User: The target is the ribonuclease P protein component from Synechococcales.

Target sequence: MVLPASMRLRGHRCFDHLHRRGRRFHSTLMVLRTAPARNELLNRNAALKTSSSTADRARCRVAVVISSKVSKRAVVRNRLRRRLHAHLRSRFEQAPEHGAIWLLVSLKPGVAPESHALLEECDRLLKQAGLTT

Starting binder: HHGELDSEEYSRLYDELKKKHPEVYEKFFDKFDEYMDELEELPDKDSPEFKKLEKEFEEYLEEMMKEHPDMKEIIEFYSDVEDSFIDSQ

A model of the two together, with the target as the first chain:
């Protein structure tokens, strides 16, 4: 299932922010980084800032990063990505009561997780981050 | 070792790129951000335009890693972000 463009985390300033200032949670299969949204970091040129809608400011954004070290086979990486995207979309597409959040999920190499364990570990990390309802 | 960059190593590589290679830092991240914006405007990932843009950026990433092997891990991280952005259909 395609993650909508409005939920895609983009821009190098956002990834830098998550690595430097984000909260980090990890498991055997993945690392979750999270931070409150800072939508000014989505603009490439701060002098051209425009007002975003209230819905855009309330929206969560997600990136799922899967290194070739996890699998050399693109079909495997794509399957893992689609499943995590669908899962995170279903949880965060609605405006959450914890506010607009950015999420970066990075899968660890050397493990070929079963589908069920992958989503269960993702949910455990979301709970540790206080991002479950 | 697990293969993903931890926060301390990411920050070190990012700062090293910015300090030692400021022209590479500026060009690479401008091009990365521009590429992501251009892909977002192309709704059909199977179109010739999308495939051409993807191939051009992949070639650029390969050249960057060849020219700057000490920065390979952070460049690879952003290559992996690009894969995430494209959505595999």
């Amino acid at each position: 299932m395609v993650l909508p463009a409005s939920m895609r985390l983009r821009g190098h300033r956002c990834f830098d922010h998550l690595h430097r200032r984000g909260r980090r949670f990890h498991s055997t299969l993945m690392v979750l980084r999270t931070a409150p949204a800072r939508n000014e970091l989505l603009n490439r040129n701060a002098a051209l800032k425009t007002s975003s809608s209230t819905a855009d400011r309330a929206r969560c954004r997600v990136a799922v990063v899967i290194s070739s070290k996890v699998s050399k086979r693109a079909v495997v990486r794509n399957r893992l990505r689609r499943r995590l995207h669908a899962h995170l979309r279903s949880r965060f597409e609605q405006a959450p009561e914890h506010g607009a959040i950015w999420l970066l999920v990075s899968l660890k190499p050397g493990v070929a997780p079963e589908s069920h364990a992958l989503l269960e570990e993702c949910d455990r990390l979301l709970k540790q981050a206080g991002l479950t309802t | 070792h697990h293969g993903e960059l931890d926060s301390e190593e990411y920050s070190r590589l990012y700062d090293e790129l910015k300090k030692k290679h400021p022209e590479v830092y500026e060009k690479f991240f401008d091009k990365f951000d521009e590429y992501m914006d251009e892909l977002e405007e192309l709704p059909d990932k199977d179109s010739p335009e999308f495939k051409k843009l993807e191939k051009e950026f992949e070639e650029y990433l390969e050249e960057m890693m060849k020219e700057h092997p000490d920065m390979k891990e952070i460049i690879e991280f952003y290559s992996d972000v690009e894969d995430s952005f494209i959505d595999s259909q």

Reply: Every structure and binding outcome here is a computed prediction rather than a measurement.

User: The first mutant combines Y10K, V81P and S88Q. Binder Y10 rests against target D16 and H19, V81 against target F15, and S88 has no stable partner. Is binding diminished?

Reply: Yes, predicted binding falls sharply, and no reliable pose emerges. Proline probably disrupts helix 4, while lysine removes an aromatic contact, but their effects cannot be separated.

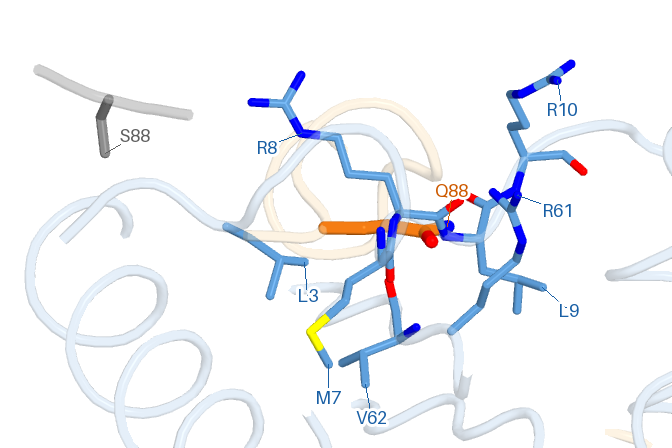
S88Q near target L3, R8 and R10, with the old side chain gray, the new one orange and target residues blue. Here and below, any dashes link polar atoms that lie close in one sampled model; some don't hold up in repeat predictions, and the text doesn't count them.

User: Binder E40, in helix 2, forms a salt bridge with target R10. Does E40D leave affinity intact?

Reply: Predicted affinity actually increases, making this the working design. D40 pairs with both target R8 and R10, so the shorter acid seems better placed between the arginines. Binder D87 also gains a bridge to target R82.

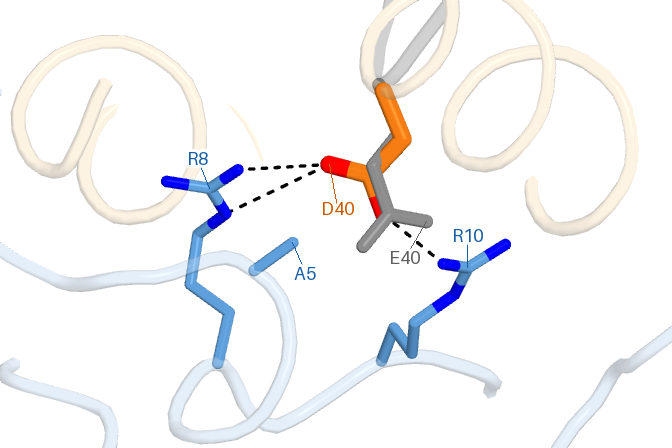
E40D with target A5, R8 and R10.

User: Is the binder improved by H2Y, S7H and D33Y? H2 grazes target P109, S7 hydrogen-bonds to target H19 and R33, and D33 to target H12.

Reply: It appears not; predicted binding is far worse, with no trustworthy pose. Bulky rings may not fit where small polar residues made close hydrogen bonds.

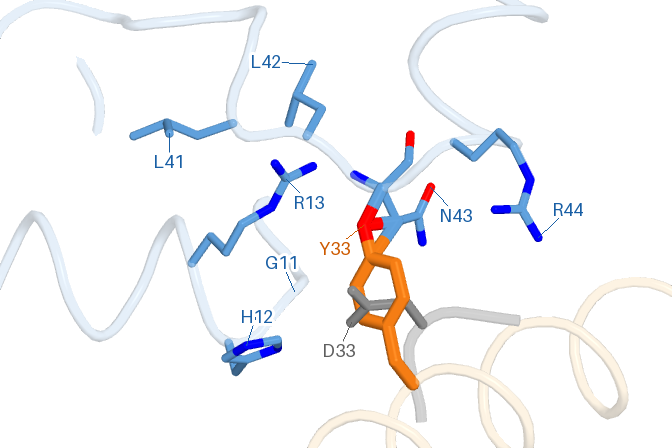
D33Y with target G11, H12 and N43.

User: Would D15E, D80E and F85L hurt the binder's grip? D15 pairs with target R20, D80 touches target S67, and F85 lies against target R8.

Reply: Yes, the modelled grip weakens greatly. E15 keeps its bridge, E80 adds a hydrogen bond to target S67, and L85 meets target R10 instead. Losing the aromatic ring may matter, as may binder Y14 leaving target H12.

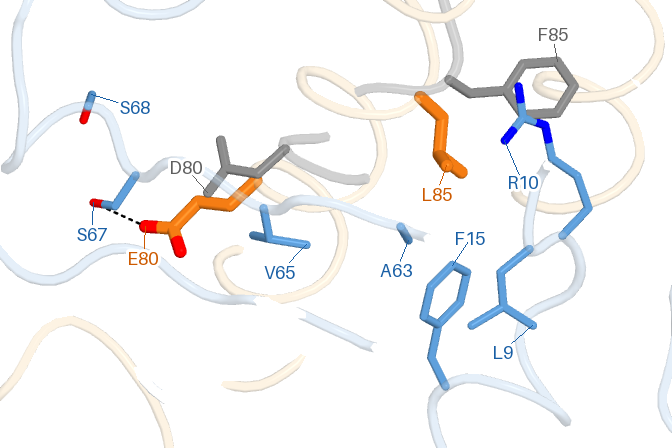
D80E and F85L with target R10, F15 and S67.

User: Binder loop residue E4 touches target V31 and S106 and pairs with target R33, while K45 sits near the like-charged target R82. Is the E4P, K45Y mutant stronger than the working design?

Reply: No, it is predicted to be much weaker, in a different pose. P4 holds nothing steadily, and Y45 only brushes target V75 and R79. Losing E4's contacts plausibly outweighs any relief from repulsion.

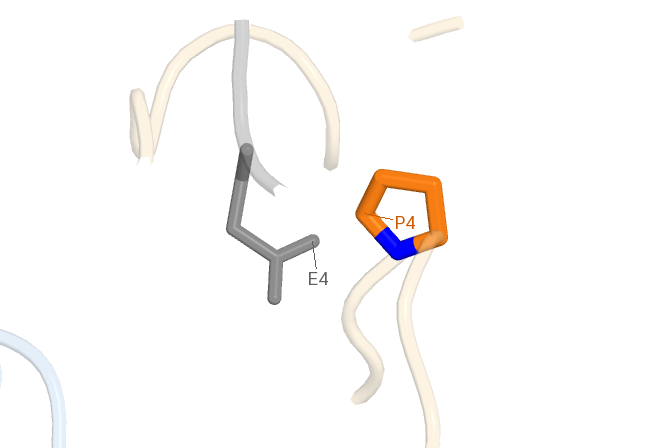
E4P, with no target residue near enough to be drawn.

User: Binder F77, in helix 4, nestles against target F15, H19 and V65. Is binding diminished by F77L?

Reply: Yes, computed binding is diminished. Of those partners, L77 retains only H19, suggesting that leucine is too small to span the patch.

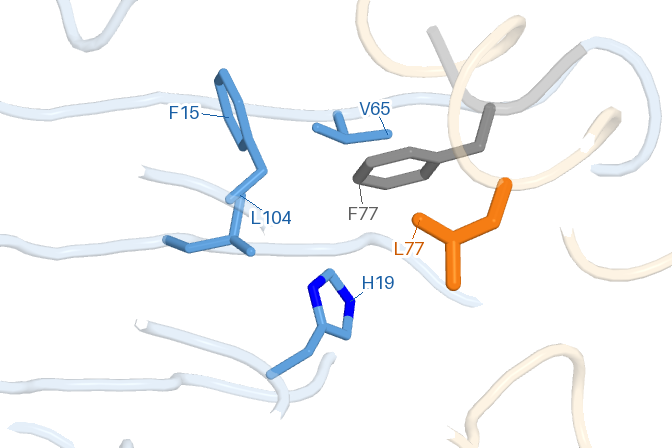
F77L with target F15, H19 and V65.

User: Do D40M, F77S and Y78N leave affinity intact? D40 bridges target R8 and R10, F77 covers that same patch, and Y78 contacts target H12 and F15.

Reply: No, predicted affinity drops steeply, and the binder finds no convincing placement. Removing an acid and two aromatics probably strips away too much at once.

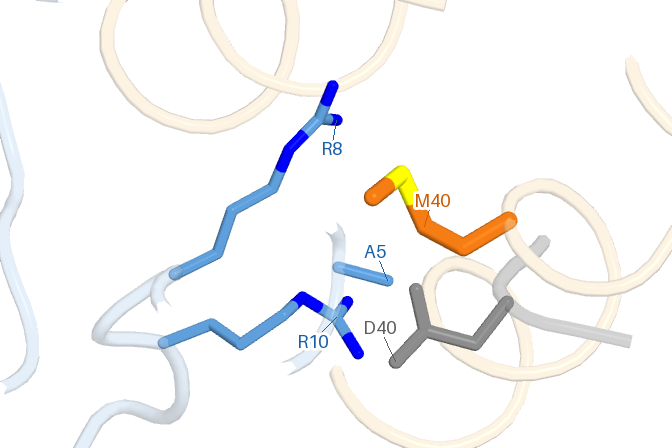
D40M with target A5, R8 and R10.

User: Binder D6, in the opening loop, only skims target R24 and R33. Is the design improved by D6Q?

Reply: It appears not; modelled binding worsens greatly. Q6 has no lasting contact, and neighbouring L5 loses its backbone hydrogen bond to target R33. The aspartate may attract the arginines from a distance or shape the loop.

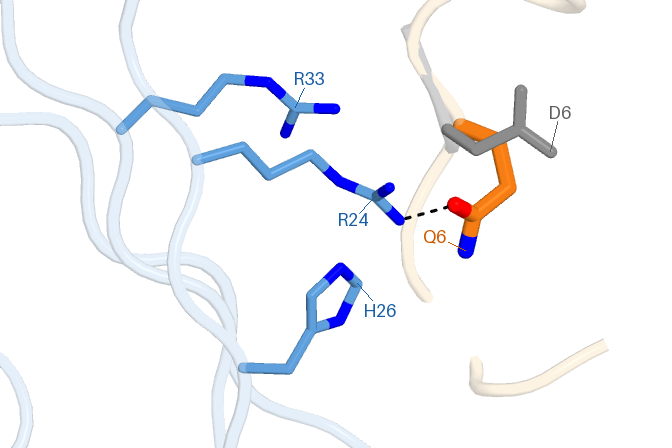
D6Q with target R24, H26 and R33.

User: Would Y14T and Y78R hurt the grip? Both binder tyrosines hydrogen-bond to target H12, with Y14 also touching target D16 and Y78 target F15.

Reply: Yes, binding is expected to weaken severely. The pose shifts, T14 bonds to target R20 instead, and R78 keeps the packing without the hydrogen bond. The tyrosines probably hold the binder in register around target H12.

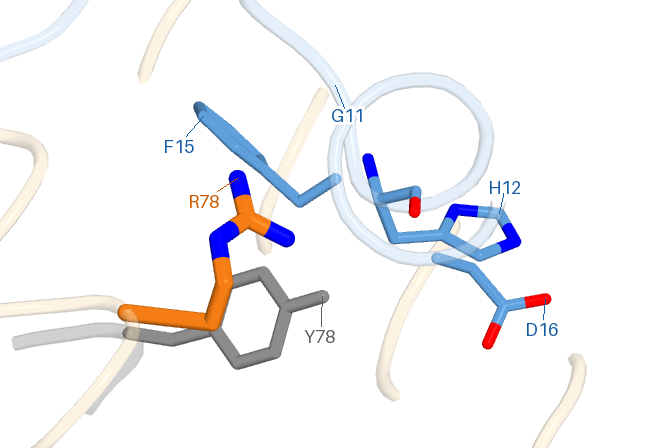
Y78R with target H12, F15 and D16.

User: Binder G3 lightly brushes target S67, K69, V70, L107 and P109. Is G3I a stronger binder?

Reply: No, far weaker in the prediction. I3 leans on target S67, but binder E4 loses target V31 and R33. The loop may need glycine's small size or flexibility.

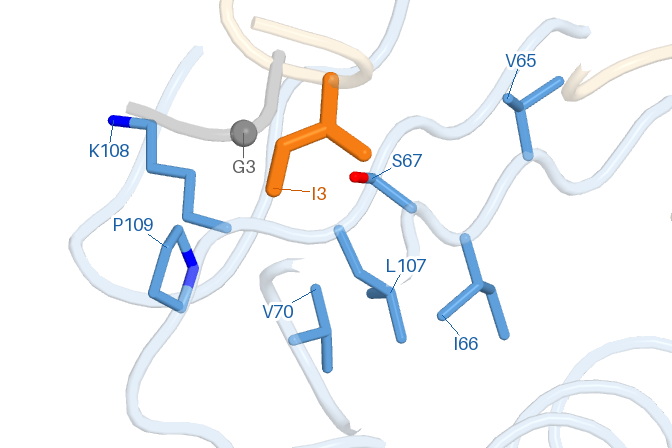
G3I with target S67, V70, L107 and P109.

User: Binder S7, in helix 1, hydrogen-bonds to target H19 and R33, while D83, in helix 4, hardly reaches target R81. Is binding diminished with S7D and D83E?

Reply: No, predicted binding is enhanced, and both substitutions enter the working design. D7 forms salt bridges with target R24 and R33, and the longer E83 with target R77 and R81. Each puts an acid between arginines, so either could explain the gain.

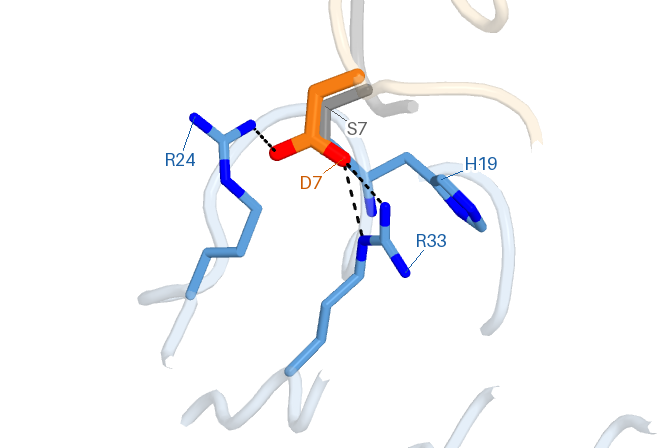
S7D with target H19, R24 and R33.

User: Do I74L, S84Y and F85S leave affinity intact? I74 has no regular partner, S84 hydrogen-bonds to the backbone of target V64, and F85 lies against target R8 and R10.

Reply: No, computed affinity falls heavily. The pose moves, and none of the new residues keeps a stable contact. Losing F85's broad face against the arginines is one possible cause.

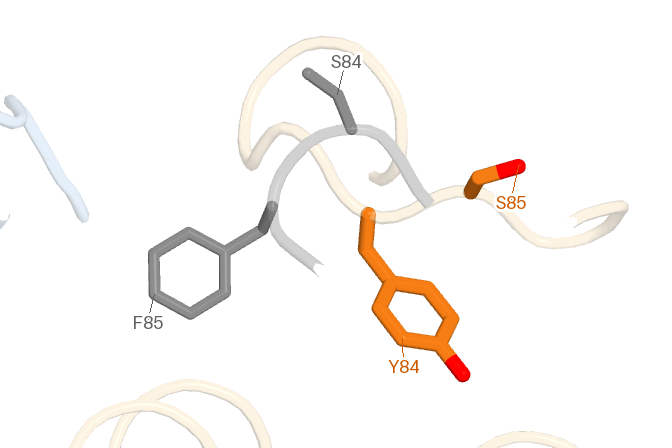
S84Y and F85S, with no target residue near enough to be drawn.

User: Is the binder improved by F57L with S84Y? F57, in helix 3, makes no sustained target contact, and S84 bonds to target V64.

Reply: It appears not; predicted binding is much poorer. The binder shifts, and neither new residue engages the target. F57 might support the fold, but the contacts do not settle the cause.

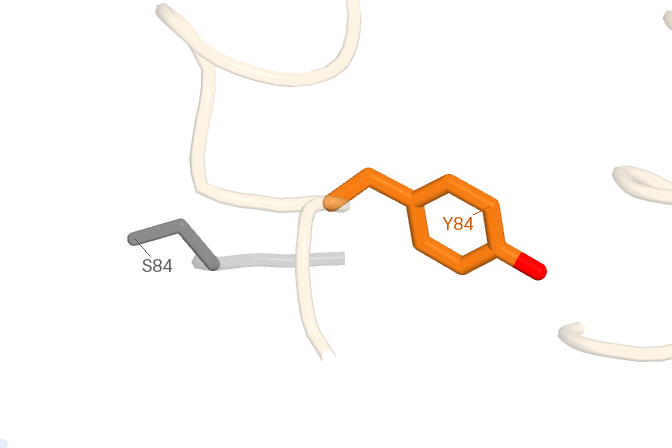
S84Y, with no target residue near enough to be drawn.

User: Would Y10M with S84Y hurt the grip? Y10 packs against target D16 and H19 and hydrogen-bonds to D16, while S84 bonds to target V64.

Reply: Yes, the modelled grip suffers badly. Y84 hydrogen-bonds to the backbone of target L9 and V62, but M10 scarcely touches target H19, and binder Y14 loses target H12. A loosened helix 1 may outweigh the new bonds.

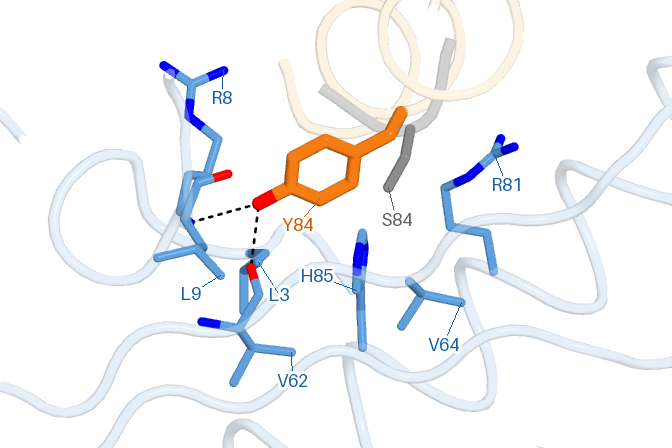
S84Y with target L9, V62, R81 and H85.

User: Is the F29M, Y78F, E83D mutant stronger than the working design? F29 and Y78 touch target H12, Y78 also bonding to its backbone, and E83 bridges target R77 and R81.

Reply: No, it is predicted to be far weaker. M29 and F78 still touch target H12, and D83 keeps both bridges. However, F78 lacks the hydroxyl, and binder Y14 also loses its hydrogen bond to H12, so that site is the likeliest problem.

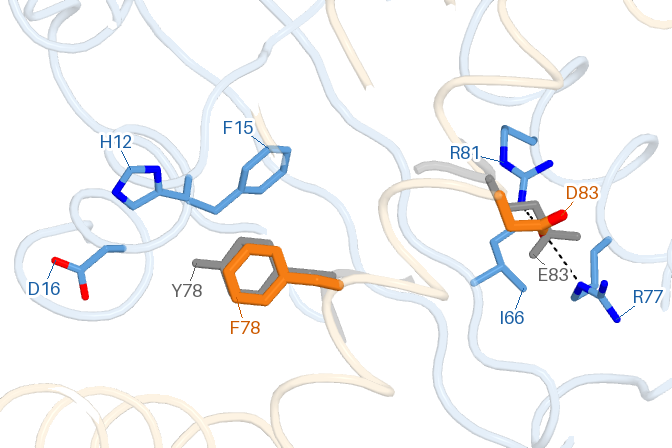
E83D and Y78F with target H12, R77 and R81.

User: Is binding diminished with M65K, E82F and S84Y? Binder M65 and E82 have no consistent target partner, and S84 bonds to target V64.

Reply: No, predicted binding is enhanced, and all three join the working design. Y84 bonds to the backbone of target L9 and V62 and packs among F15, V62 through V65, and H85. K65 and F82 make no steady contact. Tyrosine seems to fill a pocket, but the other S84Y mutants fare badly, so its companions evidently matter and it cannot take sole credit.

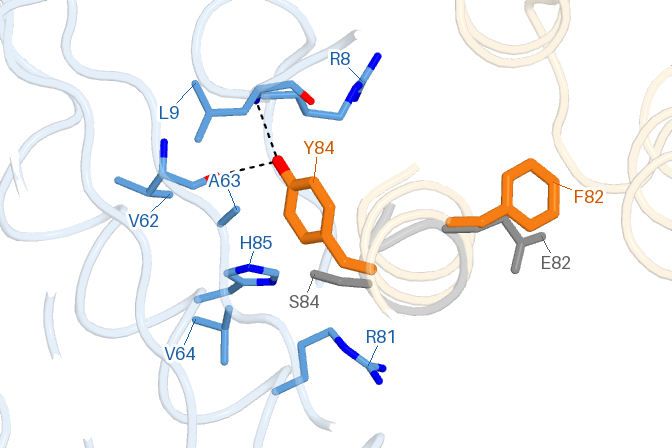
S84Y and E82F with target L9, V62, V64 and H85.

User: Do F29Q and D40Q leave affinity intact? F29 rests on target H12, and D40 pairs with target R8 and R10.

Reply: No, expected affinity drops sharply. Q29 bonds to target D16 instead, and neutral Q40 holds neither arginine. Both the lost charge and the lost ring probably contribute.

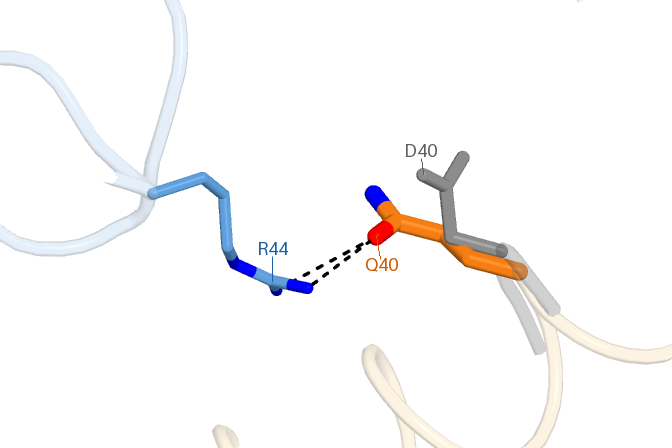
D40Q with target R44.

User: Which design comes out best, and what does this target want?

Reply: The best carries S7D, E40D, M65K, E82F, D83E and S84Y, and is predicted to bind far better than the starting binder.

Final sequence: HHGELDDEEYSRLYDELKKKHPEVYEKFFDKFDEYMDELDELPDKDSPEFKKLEKEFEEYLEEMKKEHPDMKEIIEFYSDVFEYFIDSQ

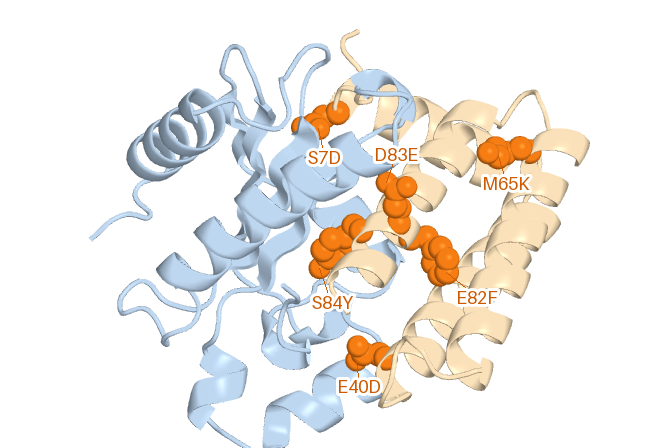
The final complex, with the target pale blue, the binder pale orange and side chains that differ from the start as orange spheres.

The predictions favor acids placed within reach of the target's arginines: binder D7 at target R33, D40 at R8 and R10, and E83 at R77 and R81. Length matters, with aspartate preferred to glutamate at position 40.

They also favor aromatics around target H12, F15, D16 and H19, supplied by binder Y10, Y14, F29, F77 and Y78, with the tyrosines adding hydrogen bonds. Binder F85 lies against target R8 and R10, and Y84, in the right combination, fills the space by target V62. Much of this rests on combined substitutions, although F77L alone shows a predicted cost of losing a ring.

The changes to avoid, on these predictions, are bulk at binder G3, neutralizing D6 or D40, proline at position 4 or 81, and replacing the interface aromatics with smaller or charged side chains.